Editing an antibody against galactoside O-acetyltransferase

The starting design is an antibody Fv with no reliably predicted position on its target, a galactoside O-acetyltransferase from Chloroflexota. All structures and binding changes here are computed predictions, not observations.

Target sequence: MLHMDGLAAIESGVRLRFANHIRLGRGAYLDQGVYIHACPQGVEIGAGTLVMHGAVLHVYNFRDLPHAGIKIGRNSLIGEYTVIRGQGGVTLGDRVYTSPMTQLIAVNHNFDDPTRPFVEQGITAQGIVVEDDVWIGSSAIITDGVRVGQGAVVAAGAVVTKDVAPHTVVGGVPARLIRQIGES

Starting design: VH: QVQLQESGPGLVKPSETLSLTCTVSGYSVGIKDLWGWIRQPPGKGLEWIGSIDNRGSTNYNPSLKTRVTISVDTSKNQFSLKLSSVTAADTAVYYCARAYQYKYEDEDRTTLYFKIWGQGTMVTVSS VL: QSALTQPPSASGSPGQSVTISCTGTSSGVVYFDSVSWYQQHPGKAPKLMIYEVRYRASGVPDRFSGSKSGNTASLTVSGLQAEDEADYYCSSAIKDGGFVFGGGTKLTVL

Binder residues are marked HC (heavy chain) or LC (light chain), and unmarked residues belong to the target. Numbering runs sequentially along each chain. Each step edits the best design so far, called the incumbent.

Q: In step 1, is predicted binding better after HC Lys32 to Arg and LC Arg54 to Lys, or not?

A: Not. It is predicted to be worse, and the starting design stays. Both edits, in CDR-H1 and CDR-L2 respectively, keep a positive charge. Neither design settles convincingly on the target, so contacts cannot explain the difference.

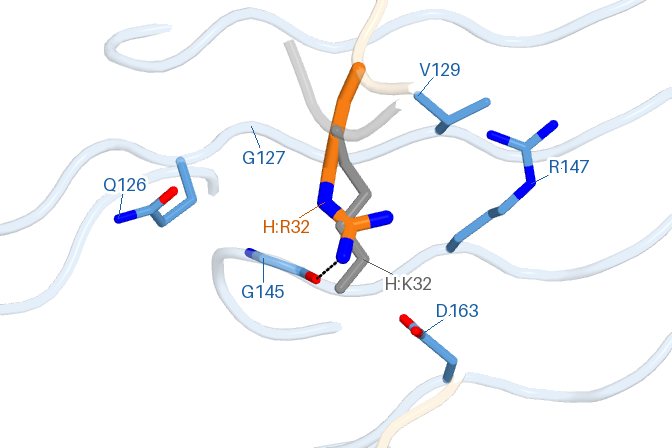
HC Lys32 to Arg, with the old side chain gray, the new one orange, and target residues including Gln126, Arg147 and Asp163 blue. Dashes in these pictures mark polar contacts in a single prediction; the text follows the consensus of the predictions, so the two can differ.

Q: For step 2, can you tell me whether LC Tyr55 to Trp improves or worsens binding?

A: It improves predicted binding, and the variant becomes the incumbent. The previously unplaced binder now has a defined position, with LC Trp55 in CDR-L2 resting against target His167 and Ile181. The larger indole ring probably offers these loop residues more nonpolar surface than tyrosine does.

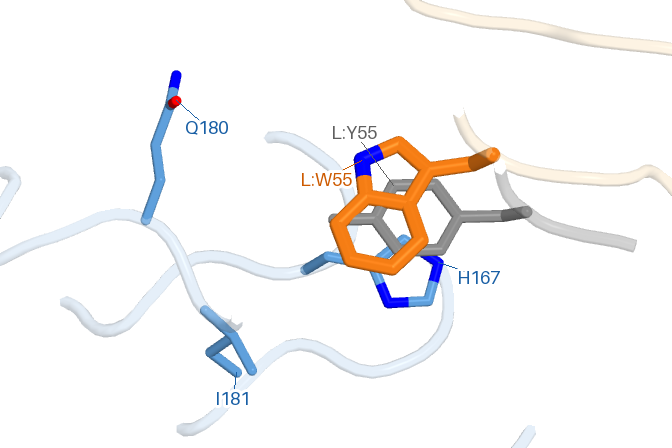
LC Tyr55 to Trp, with target His167, Gln180 and Ile181.

Q: Could step 3, HC Tyr100 to His, HC Lys103 to Arg and HC Tyr104 to Met, boost affinity for the target?

A: Yes, a large boost is predicted, and all three CDR-H3 edits carry forward. HC Lys103 only grazes Asp163, whereas HC Arg103 uses its backbone to hydrogen-bond with that residue's backbone and side chain. Flexible, nonpolar HC Met104 keeps the tyrosine's contact with Ala165 and also reaches Leu177. HC His100 trades packing against Glu131 for a light touch on Glu131 and Arg147.

Nearby, HC Tyr102 gains packing against Glu131 and Asp163, and HC Glu105 against Lys162, although HC Ser28 loses a hydrogen bond to His67. The whole loop seems better seated, but no single edit can take the credit.

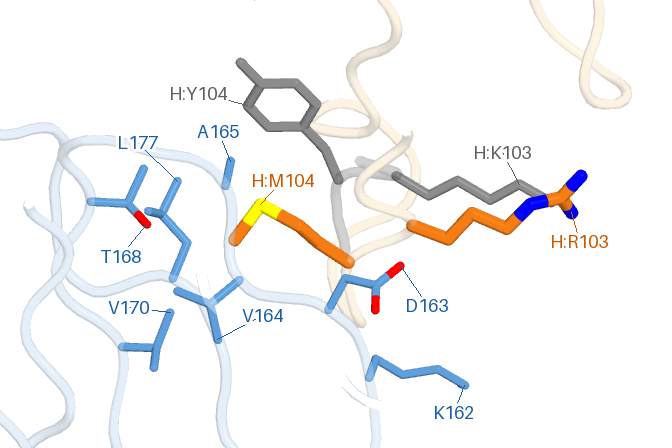
HC Tyr104 to Met and HC Lys103 to Arg, with target residues including Asp163, Ala165 and Leu177.

Q: In step 4, is binding better after HC Tyr102 to Leu, HC Arg103 to Lys and HC Asp106 to Tyr, or not?

A: Not. It is predicted to be far worse, and the incumbent stands. There, HC Tyr102 hydrogen-bonds to Glu131 and lies against Arg147, Gly149 and the stretch from Asp163 to Pro166. HC Arg103 bonds to Asp163, and HC Asp106 to the backbone of Leu177. The variant cannot be placed reliably. Leucine lacks tyrosine's ring and hydroxyl, a plausible cost, though the other edits may contribute.

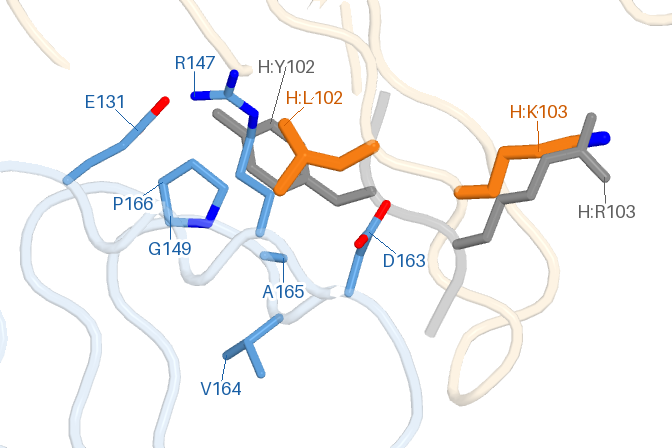
HC Tyr102 to Leu and HC Arg103 to Lys, with target residues including Glu131, Arg147 and Asp163.

Q: Does step 5, HC Arg98 to Lys with HC Tyr113 to Trp, improve or worsen binding?

A: It worsens modelled binding, so both CDR-H3 edits are dropped. HC Lys98, like the arginine, leaves a positive charge near target Arg147. HC Trp113 packs against Pro166, which the tyrosine only brushes. These contacts do not explain the decline.

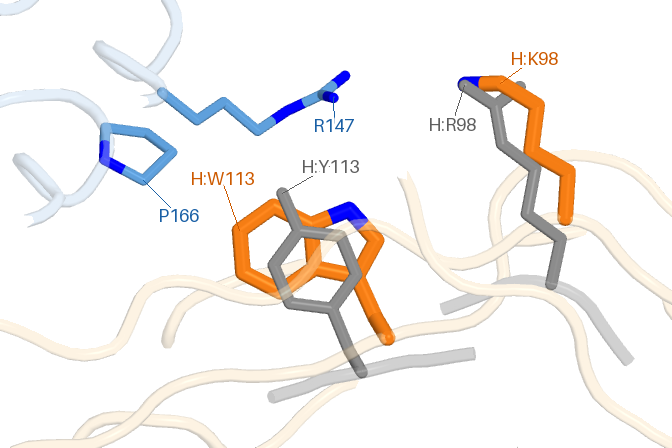
HC Arg98 to Lys and HC Tyr113 to Trp, with target Arg147 and Pro166.

Q: Could HC Ser28 to Ala, HC Arg103 to Tyr and HC Glu105 to Ile strengthen binding in step 6?

A: No, predicted binding falls sharply, and the incumbent stays. HC Glu105 forms salt bridges with Lys162 and Arg176, while uncharged isoleucine merely rests against Lys162. HC Tyr103 loses the hydrogen bonds to Asp163, and HC Ala28 loses a faint contact with His67. HC Tyr102 also leaves Val164, and HC Glu107 replaces HC Arg109 against Leu177. The lost polar interactions are the likeliest cause.

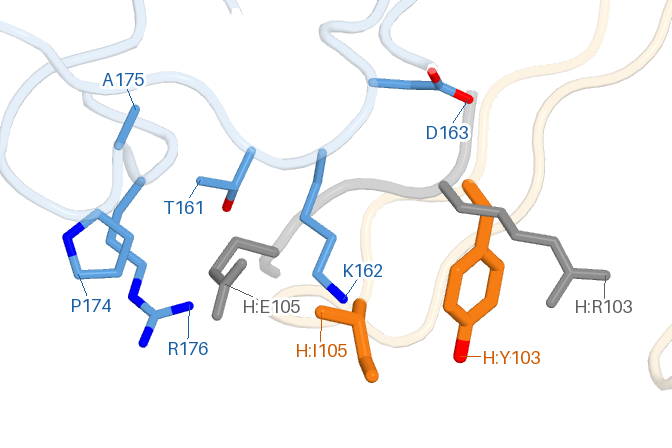
HC Glu105 to Ile and HC Arg103 to Tyr, with target residues including Lys162, Asp163 and Arg176.

Q: In step 7, is binding better after HC Gly30 to Leu and HC His100 to Tyr, or not?

A: Not better. It is predicted to be about the same, so neither edit is kept. Glancing contacts become real packing, for HC Leu30 against His67 and for HC Tyr100 against Glu131 and Arg147. HC Arg55 gains a hydrogen bond to His67, and HC Lys32 reaches Val129. However, Asp163 loses its salt bridge with HC Lys32 and its packing with HC Tyr102. The gains and losses may cancel.

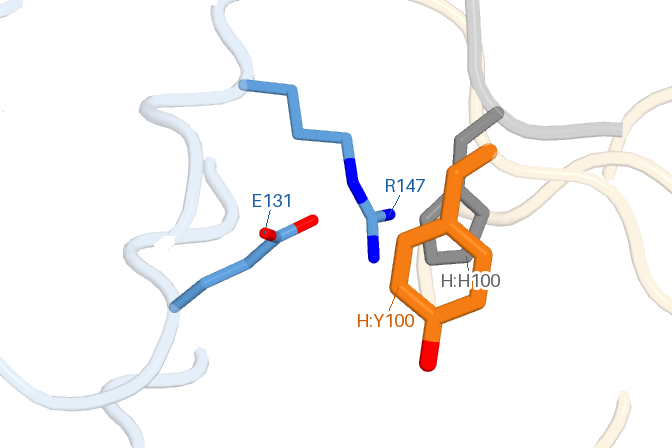
HC His100 to Tyr, with target Glu131 and Arg147.

Q: Can you tell me whether step 8, HC Arg55 to Ile with HC Tyr102 to Lys, improves or worsens binding?

A: It greatly worsens predicted binding and is discarded. In the incumbent, HC Arg55 in CDR-H2 touches Gln126, while HC Tyr102 spans the patch around Glu131, Arg147 and Asp163. The variant has no dependable placement. Lysine could in principle pair with the acids there, but it lacks a flat ring and may be repelled by Arg147. Its effect is not isolated here.

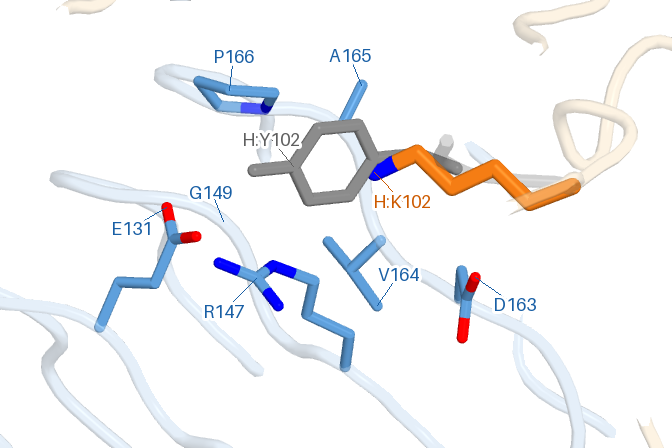
HC Tyr102 to Lys, with target residues including Glu131, Arg147 and Asp163.

Q: Could step 9, HC Arg103 to Val, HC Tyr113 to Glu and LC Asp33 to Glu, boost affinity?

A: No, computed affinity drops steeply, and the incumbent holds. The binder's position becomes uncertain, leaving no new contacts to read. Branched valine may disturb the backbone shape that bonds HC Arg103 to Asp163. HC Glu113 puts a charge where tyrosine skims nonpolar Pro166, and LC Glu33 keeps the negative charge that sits near Glu183 in the incumbent. Any of these could contribute.

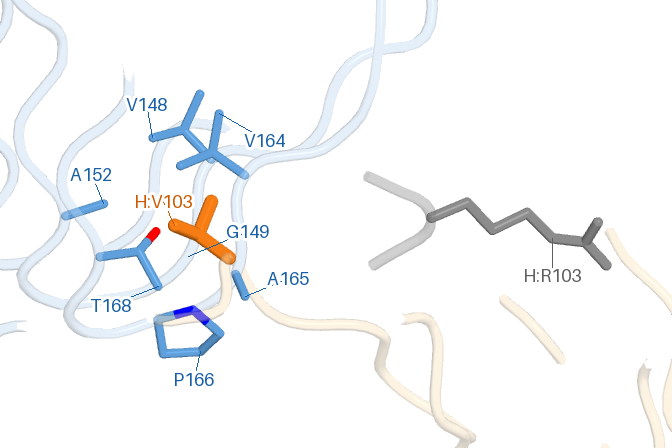
HC Arg103 to Val, laid onto the incumbent's pose, with target residues including Val164, Ala165 and Pro166.

Q: In step 10, is binding better after HC Tyr27 to Gln, HC Tyr102 to Lys and LC Asp33 to Asn, or not?

A: Not. It is predicted to be much worse, and nothing carries forward. HC Tyr27 has only a marginal contact with Arg147 to lose, and LC Asn33 should ease repulsion from Glu183. Yet no clear binding arrangement emerges. As in steps 4 and 8, suspicion falls on losing the broad packing of HC Tyr102 and its hydrogen bond to Glu131.

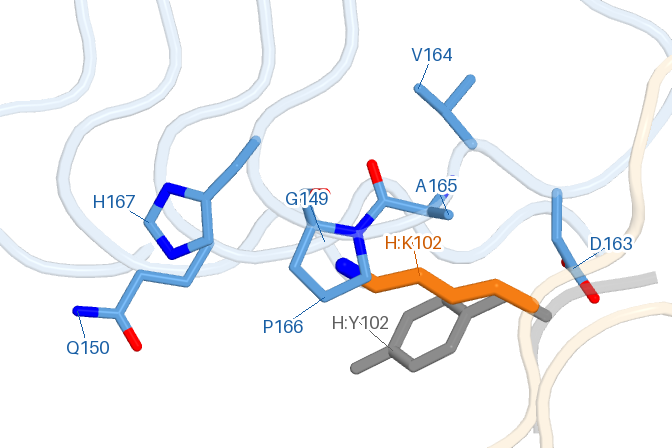
HC Tyr102 to Lys, laid onto the incumbent's pose, with target residues including Gly149, Asp163 and Pro166.

Q: Does step 11, HC Arg103 to Asn, HC Arg109 to Tyr and LC Tyr51 to Trp, improve or worsen binding?

A: It worsens predicted binding by a wide margin, so the incumbent remains. Framework residue LC Tyr51 hydrogen-bonds to Gln150 and His167, whereas tryptophan packs against them and Pro166 without those bonds. HC Asn103 retains the backbone bonds to Asp163, and HC Tyr109 keeps Leu177 and adds Gln180. HC His100 even gains a hydrogen bond to Arg147, and HC Met104 reaches Val164. The missing hydroxyl or the lost arginine charges may outweigh these additions.

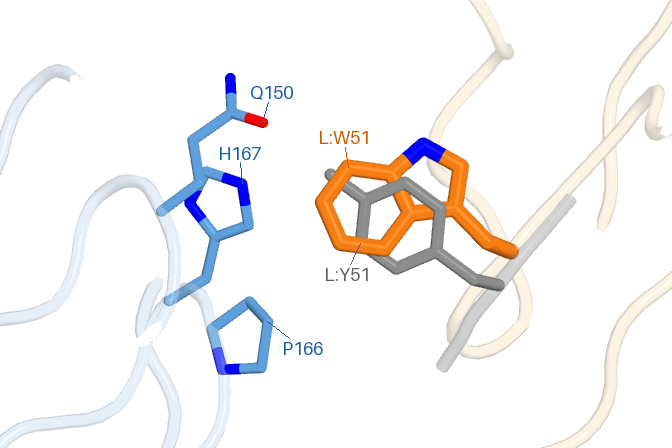
LC Tyr51 to Trp, with target Gln150, Pro166 and His167.

Q: Could HC Lys32 to Arg and HC Arg55 to Ile boost affinity in step 12?

A: Yes, predicted binding improves, and this becomes the incumbent. HC Arg32 keeps the lysine's hydrogen bonds with Gly145 and Arg147 and its salt bridge with Asp163, and adds packing against Gln126 and Gly127. HC Ile55 touches Gln126 as the arginine does, while HC Asp53 and HC Asn54 gain hydrogen bonds to it. A closer fit around Gln126 probably explains the gain. Each edit also appears in a poorer variant, in step 1 or step 8, so context seems to matter.

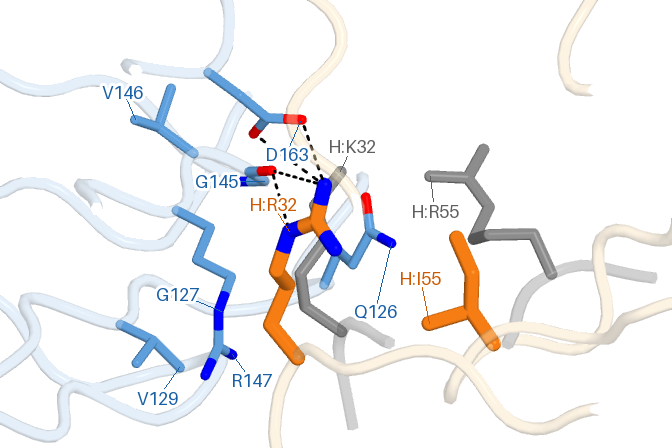
HC Lys32 to Arg and HC Arg55 to Ile, with target residues including Gln126, Gly145, Arg147 and Asp163.

Q: In step 13, is binding better after HC Arg103 to Tyr alone, or not?

A: Not. It is predicted to be far worse, so arginine stays. The incumbent's backbone bonds to Asp163 give way to a complex with no trustworthy arrangement. This lone edit shows that the side chain matters even though the bonds come from the backbone. Arginine may support the loop's shape or complement the nearby negative charge.

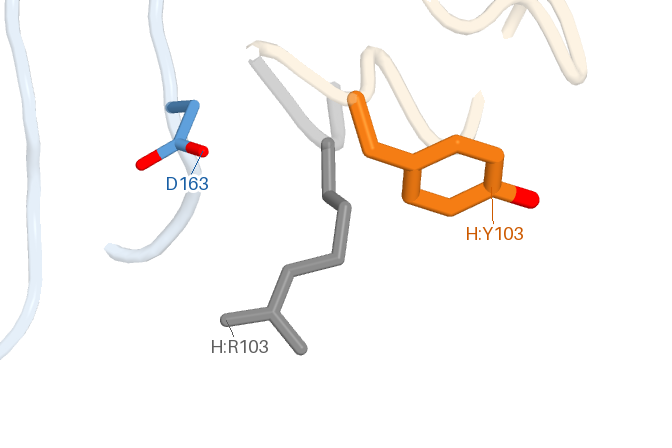
HC Arg103 to Tyr, with target Asp163.

Q: Can you tell me whether step 14, HC Arg103 to Gln with HC Asp106 to Val, improves or worsens binding?

A: It severely worsens modelled binding, and both edits are dropped. HC Gln103 preserves the backbone bonds to Asp163 but carries no charge. HC Val106 cannot replace aspartate's hydrogen bond to the Leu177 backbone and only grazes Arg176. HC Asn54 also loses a hydrogen bond to Gln126. As in step 11, keeping the Asp163 bonds is not enough.

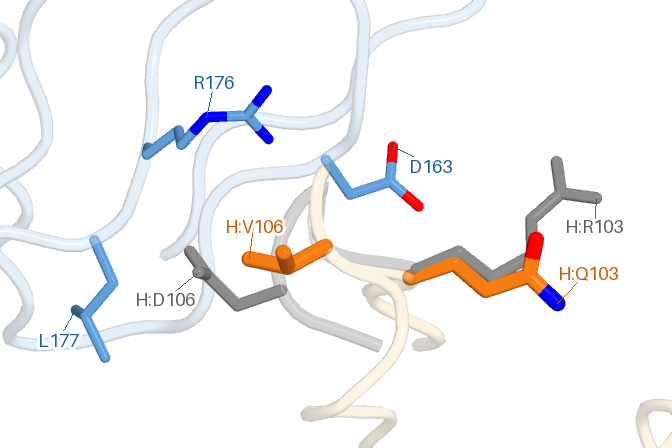
HC Arg103 to Gln and HC Asp106 to Val, with target Asp163, Arg176 and Leu177.

Q: Could step 15, HC Gly30 to Gln with LC Tyr51 to Phe, strengthen binding?

A: No, it is expected to weaken binding, and the incumbent is kept. HC Gln30 packs against Pro66 and His67, where glycine scarcely reaches His67, and HC Arg32 adds Val129. LC Phe51 keeps Pro166 but loses both the packing and the hydrogen bond with His167. Together with step 11, this suggests that the tyrosine hydroxyl matters, though neither step isolates it.

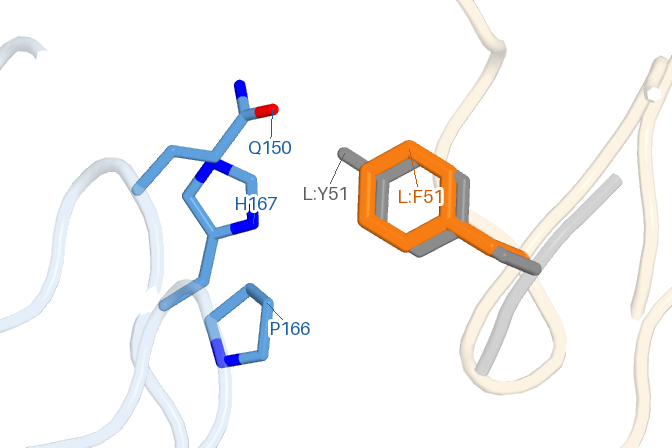
LC Tyr51 to Phe, with target Gln150, Pro166 and His167.

The best design overall comes from step 12. It carries HC Arg32, HC Ile55, HC His100, HC Arg103, HC Met104 and LC Trp55. Its interface is modelled with confidence, and its predicted binding is far better than the starting design's.

Final design: VH: QVQLQESGPGLVKPSETLSLTCTVSGYSVGIRDLWGWIRQPPGKGLEWIGSIDNIGSTNYNPSLKTRVTISVDTSKNQFSLKLSSVTAADTAVYYCARAHQYRMEDEDRTTLYFKIWGQGTMVTVSS VL: QSALTQPPSASGSPGQSVTISCTGTSSGVVYFDSVSWYQQHPGKAPKLMIYEVRWRASGVPDRFSGSKSGNTASLTVSGLQAEDEADYYCSSAIKDGGFVFGGGTKLTVL

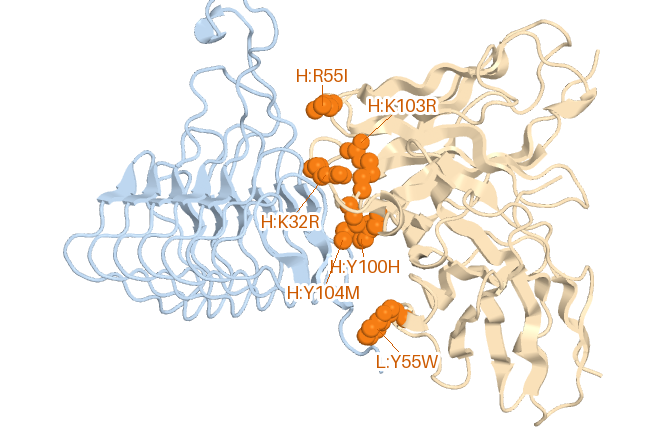
The final complex, with the target pale blue, the binder pale orange and side chains that differ from the start as orange spheres.

Against this target, the predictions favor a CDR-H3 laid along the stretch from Lys162 to Pro166. At its center, HC Tyr102 supplies a broad ring and a hydroxyl for Glu131, and HC Arg103 pairs its backbone with Asp163. Flexible, nonpolar HC Met104 covers Ala165 and Leu177. Acids suit the next positions, with HC Glu105 bridging Lys162 and Arg176, and HC Asp106 bonding to the Leu177 backbone. HC His100 bonds to Glu131 and Arg147, although tyrosine appears tolerable there.

Around that core, the predictions favor a long, positive side chain reaching Asp163, as HC Arg32 does, together with HC Ile55 and polar neighbors at Gln126. Target His167 is best served by the large ring of LC Trp55 and the hydroxyl of LC Tyr51.

The predictions argue most directly against tyrosine in place of HC Arg103. Combined edits also warn against other replacements of that arginine, swapping out HC Tyr102 or LC Tyr51, and making HC Glu105 or HC Asp106 nonpolar. Extra packing at the edges, against His67 or Pro166, brings no predicted gain in the combinations tried.